Side-chain changes in a minibinder for YscG

The target is YscG, a chaperone of the type 3 secretion system of Yersinia enterocolitica. Its site spans several helices and mixes nonpolar side chains with polar and charged ones.

Target sequence: MKYKLNVLLAEIALIGTGNHCHEEANCIAEWLHLKGEEEAVQLIQLSSLMNRGDYASALQQGNKSTYPDLEPWLALCEYRLGLGNALESRLNRLATSQDPRIQTFVNGMKEQLKT

Starting binder, 76 residues: PSKKEILKDPAKFVKNSPSLFKKYLIYKKRGVNSPLLILFYNFFVPPEELIVNVSDEEVEELIEEVVEDLEEEINQ

Predicted starting complex, target first:
């Protein structure tokens, strides 16, 4: 399977942030920034903050963004910060998305909230 | 590696990160093939549930493909 280089690198960097490879992920983000892939850079930066446990900074930075695909990252931040009203409002809004990937995420997040 | 190394020597960057590319292949074999699934697996799936066999040959094939694509991008 041949993948667009920038998409592949962004996915590798995101996986890296969850596996203690923050320095490597940052190097990839710098390359993506030079290529103008600003949404991918934002995703990597948010994921790195979140995987270090700094959900508050990630939420603050992400709320300044206009990229809709960041919404699941923001929902996870609200979940981890215990901001239940904000999380419920965001999940209800996201549940109306026509994107099946978003609907799958919302359903998965709601399953995690049971019990 | 420094922030500038991927821009000057992509082969060195990629070859110095084989465990990262192995992790990518582990996720791909588990069907984790989008940023949203990566998010979910990073934060909700215990690491022991991501055990999948990935050979050194598979990792090297991925590394070679990425190095070739990086070098093409730089030469453009």
């Amino acid at each position: 399977m041949k993948y667009k280089l920038n998409v592949l690198l962004a996915e590798i960097a995101l996986i890296g942030t969850g596996n203690h490879c923050h320095e490597e992920a940052n190097c990839i983000a710098e390359w993506l920034h030079l290529k103008g892939e600003e949404e991918a850079v934002q995703l990597i930066q948010l994921s790195s903050l979140m995987n270090r446990g700094d959900y508050a900074s990630a939420l603050q930075q992400g709320n300044k963004s206009t990229y809709p695909d960041l919404e699941p990252w923001l929902a996870l931040c609200e979940y981890r910060l215990g901001l239940g009203n904000a999380l419920e409002s965001r999940l209800n809004r996201l549940a109306t998305s026509q994107d099946p990937r978003i609907q799958t995420f919302v359903n998965g997040m709601k399953e995690q909230l049971k019990t | 590696p420094s922030k500038k190394e991927i821009l000057k020597d992509p082969a060195k960057f990629v070859k110095n990160s084989p465990s990262l590319f192995k992790k990518y292949l582990i996720y791909k074999k588990r069907g984790v093939n989008s940023p949203l699934l990566i998010l979910f697996y990073n934060f909700f799936v215990p690491p022991e549930e991501l055990i999948v066999n990935v050979s050194d040959e598979e990792v090297e094939e991925l590394i070679e493909e990425v190095v070739e694509d990086l070098e093409e991008e730089i030469n453009q």

Every structure and outcome here is a computed prediction, untested by experiment. Each variant alters the template, meaning the best binder so far.

1. What follows from P1->M + N42->E, when P1 grazes the target's E23 and N42 hydrogen-bonds to its L14 backbone? Predicted binding is improved, and this becomes the template. M1 finds no steady partner, while E42 gives up the hydrogen bond and only brushes target I15, G18 and N19. These contacts do not explain the gain, and neither change can be credited alone.

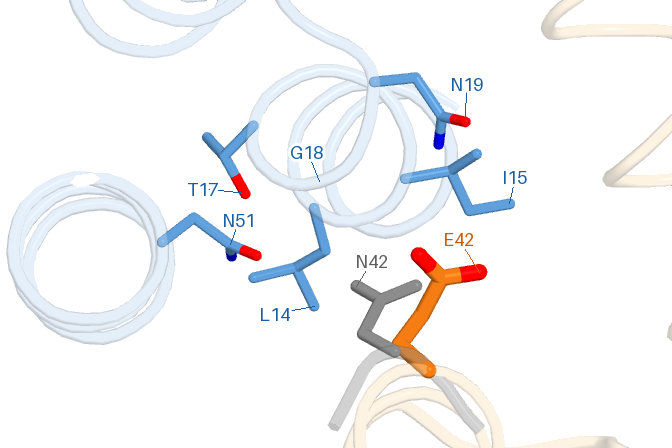
N42->E, with the old side chain gray, the new one orange, and target residues including L14, I15, G18 and N19 blue. Each close-up shows one of several predicted models, with close polar atoms joined by dashes; only those that persist from model to model count as bonds in the text.

2. Binder P35 rests against target E11 and L14, so what does P35->L do? It is predicted to impair binding, and proline stays. Leucine keeps both partners and adds target A10 and L43, but contacts elsewhere with target I15, I102 and Y55 are lost. The larger side chain may shift how the binder's third helix sits.

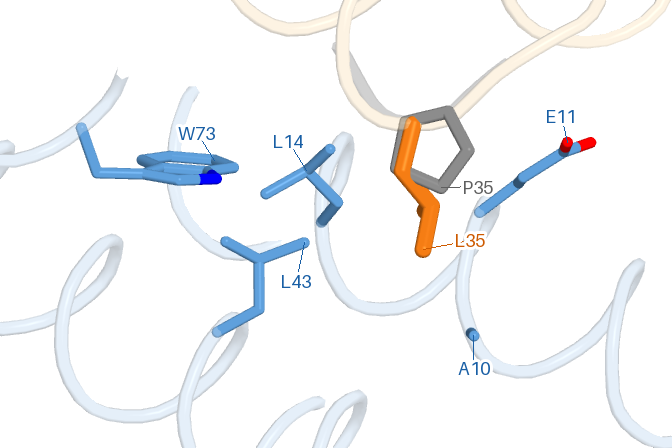
P35->L beside target A10, E11, L14 and L43.

3. Binder P10 touches target C27 and W31, binder F40 meets target F105, G108 and Q112, and binder E42 skims the patch around target I15. How does P10->I + F40->E + E42->N fare? The modelled interface improves slightly, and all three changes carry forward. I10 additionally reaches target I28, E40 has no steady contact, and N42 brushes target L14 and I15. A better fit at position 10 may outweigh the lost aromatic ring, though this variant cannot separate the effects.

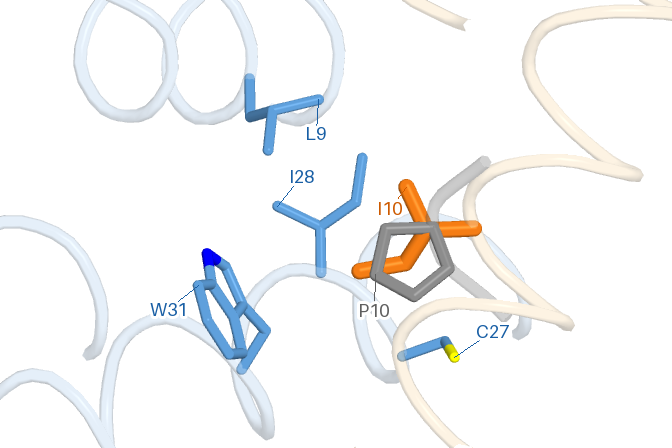
P10->I among target L9, C27, I28 and W31.

4. Does reversing a charge with D9->K matter, where D9 only grazes target C27? Predicted affinity is slightly higher, so K9 joins the template. Lysine lies more fully against C27, suggesting that its longer hydrocarbon stem matters more than its charge.

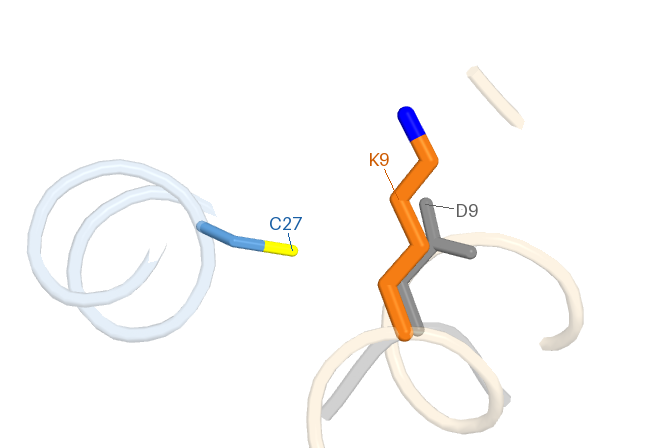
D9->K next to target C27.

5. Binder L20 contacts target I15, G16 and N19, binder P47 has no steady partner, and binder D69 hydrogen-bonds to target Y3 and touches L5. What comes of L20->V + P47->E + D69->E? Predicted binding is slightly reduced, and the template stands. V20 keeps leucine's partners and adds target I12, E47 stays free, and E69 retains only L5. Lost hydrogen bonds, to Y3 and between binder K23 and target N19, may contribute, but no single change can be blamed.

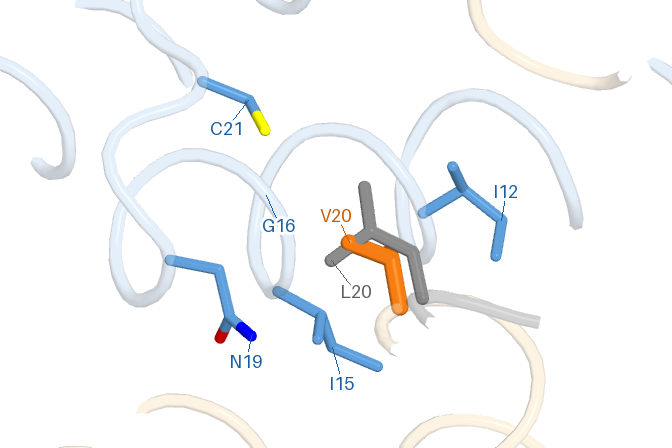
L20->V facing target I12, I15, G16 and N19.

6. What about M1->P + D69->E, with M1 brushing target E30 and D69 engaging target Y3 and L5? Predicted binding is essentially unchanged, and neither change is kept. P1 also brushes E30, and E69 touches Y3 and L5 without the hydrogen bond. Both replacements seem to do much the same job as the residues they displace.

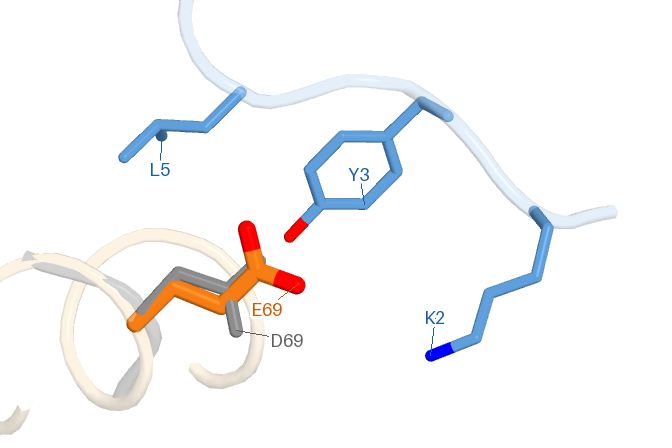
D69->E near target K2, Y3 and L5.

7. Binder L20 covers target I15, G16 and N19, binder F21 meets target L8 and I12, and binder N42 skims target L14 and I15. Where does L20->V + F21->M + N42->F lead? Predicted affinity stays about level, and the template remains. V20 loses G16 and M21 loses L8, while F42 settles against L14 and I15. Gains and losses may cancel, or each may simply be small.

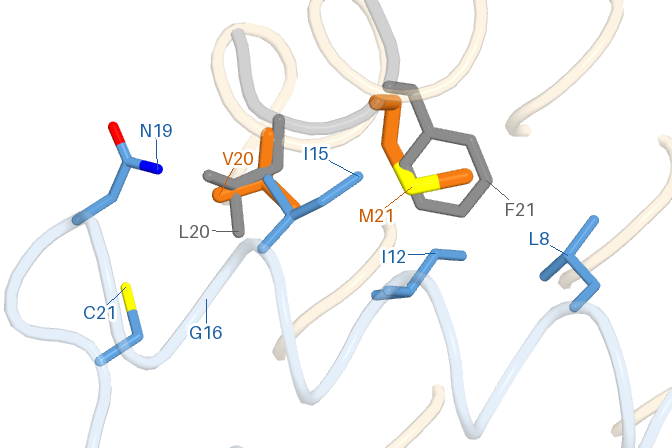
L20->V + F21->M with target L8, I12, I15, G16 and N19.

8. What happens with I10->P alone, given that I10 contacts target C27, I28 and W31? The modelled interface deteriorates, so isoleucine stays. Proline keeps C27 and W31 but misses I28, and the binder's K3 and I6 leave W31. This isolates position 10: proline, with its short reach and constrained backbone, probably seats the first helix less well.

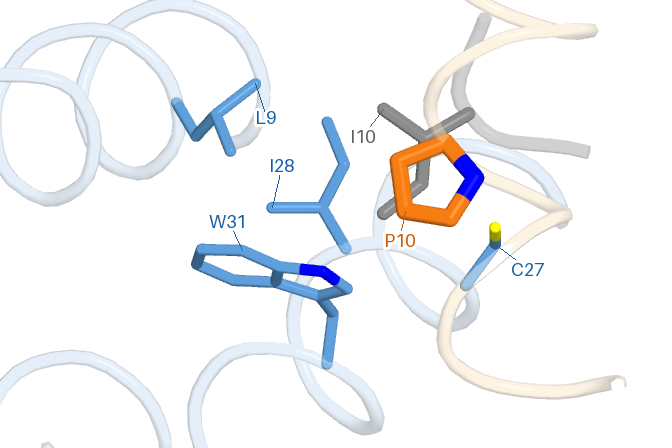
I10->P among target L9, C27, I28 and W31.

9. Binder F43 lies against target M50, N51 and L76, and its backbone hydrogen-bonds to target R80. What does the added hydroxyl of F43->Y do? Predicted binding hardly moves, and phenylalanine is retained. Tyrosine holds M50 and L76 but loses N51 and the bond to R80, suggesting that the ring's nonpolar contacts suffice.

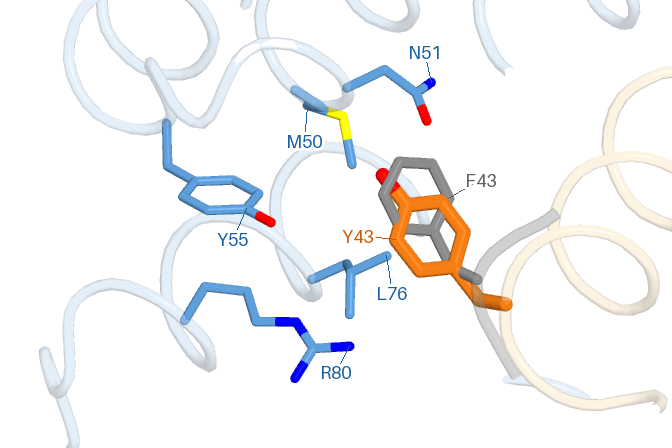
F43->Y beside target M50, N51, L76 and R80.

10. How does the binder respond to L7->I + I10->W, when both old residues touch target W31 and I10 also meets target C27 and I28? Predicted affinity is far lower, and both changes are dropped. I7 still touches W31. W10 loses it, contacts target L9, C27 and I28, and hydrogen-bonds to the C27 backbone. The bulky ring probably displaces the first helix, as binder K3 now approaches the like-charged target K35, although the change at position 7 may share the blame.

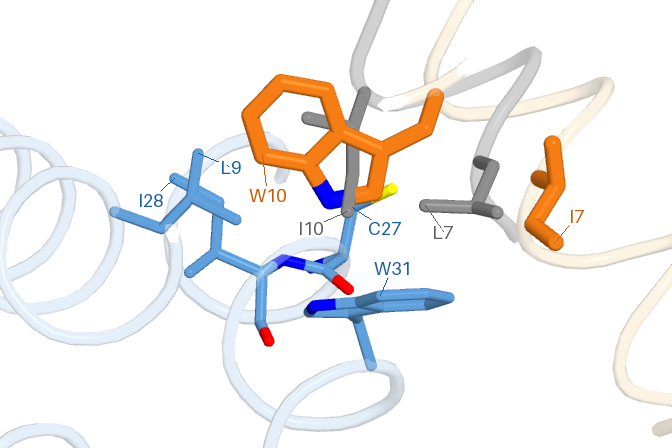
L7->I + I10->W with target L9, C27, I28 and W31.

11. And D69->E by itself, lengthening the side chain that hydrogen-bonds to target Y3 and touches L5? The modelled interface is about as good as before, so D69 stays. Glutamate rests against both residues without the hydrogen bond, which therefore appears dispensable.

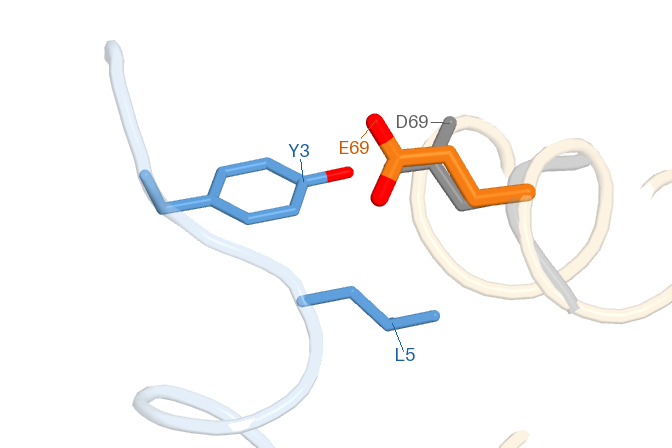
D69->E against target Y3 and L5.

12. What if F21->Q puts a polar amide where a ring contacts target L8 and I12? Predicted binding is about the same, and the template holds. Glutamine only grazes I12, so the ring apparently contributes less than its contacts suggest.

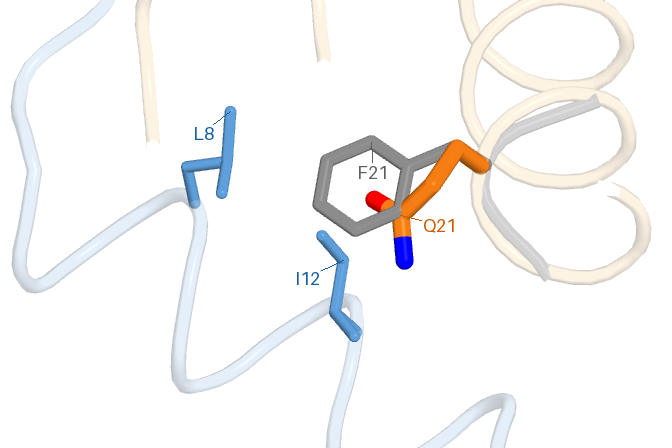
F21->Q near target L8 and I12.

13. Binder I10 meets target C27, I28 and W31, and binder L39 meets target P72, W73 and L76. What is the effect of I10->D + L39->I? There is no clear shift in predicted affinity, and neither change is adopted. D10 touches C27 and I28 and hydrogen-bonds to the I28 backbone, while I39 contacts target L14 and W73. Aspartate's modest size and polar bond may make up for losing W31, though compensation from position 39 is also possible.

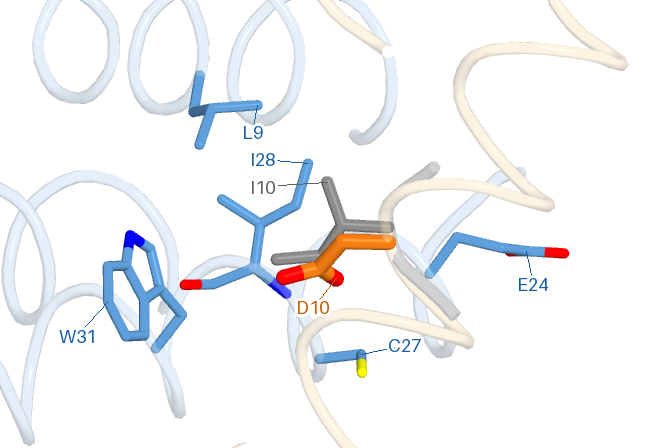
I10->D among target E24, C27, I28 and W31.

14. How does a flexible nonpolar chain, F21->M, compare with the ring lying against target L8 and I12? It leaves predicted binding practically unchanged, and F21 remains. Methionine touches only I12, suggesting again that reaching L8 from this position matters little.

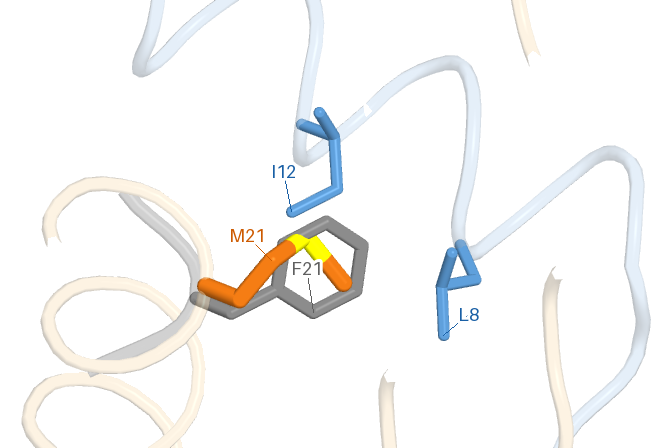
F21->M beside target L8 and I12.

The best design overall is variant 4, which carries P1->M + D9->K + P10->I + F40->E. Its modelled interface is confident, and its predicted binding is far better than that of the starting binder.

Final sequence: MSKKEILKKIAKFVKNSPSLFKKYLIYKKRGVNSPLLILEYNFFVPPEELIVNVSDEEVEELIEEVVEDLEEEINQ

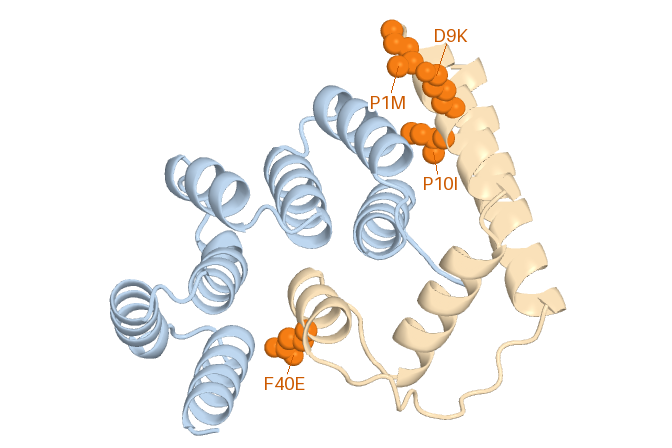
The whole final complex, with the target pale blue, the binder pale orange, and side chains that differ from the start as orange spheres.

What, then, does YscG want from a binder? The predictions favor a broad, largely nonpolar interface. The clearest preference is at binder position 10, for a medium-sized side chain that reaches target C27 and I28. Isoleucine serves well, and aspartate is tolerated alongside L39->I. Lysine at binder position 9 helps slightly.

On the binder's third helix, the predictions favor proline over leucine at 35 and accept either phenylalanine or tyrosine at 43, against target M50 and L76. Binder F13, Y24 and L36 also carry the modelled interface, though they are never varied. Binder position 21 accepts phenylalanine, methionine or glutamine, and 69 accepts either acidic residue. The choices to avoid are proline at 10, leucine at 35 and, above all, tryptophan at 10 together with isoleucine at 7.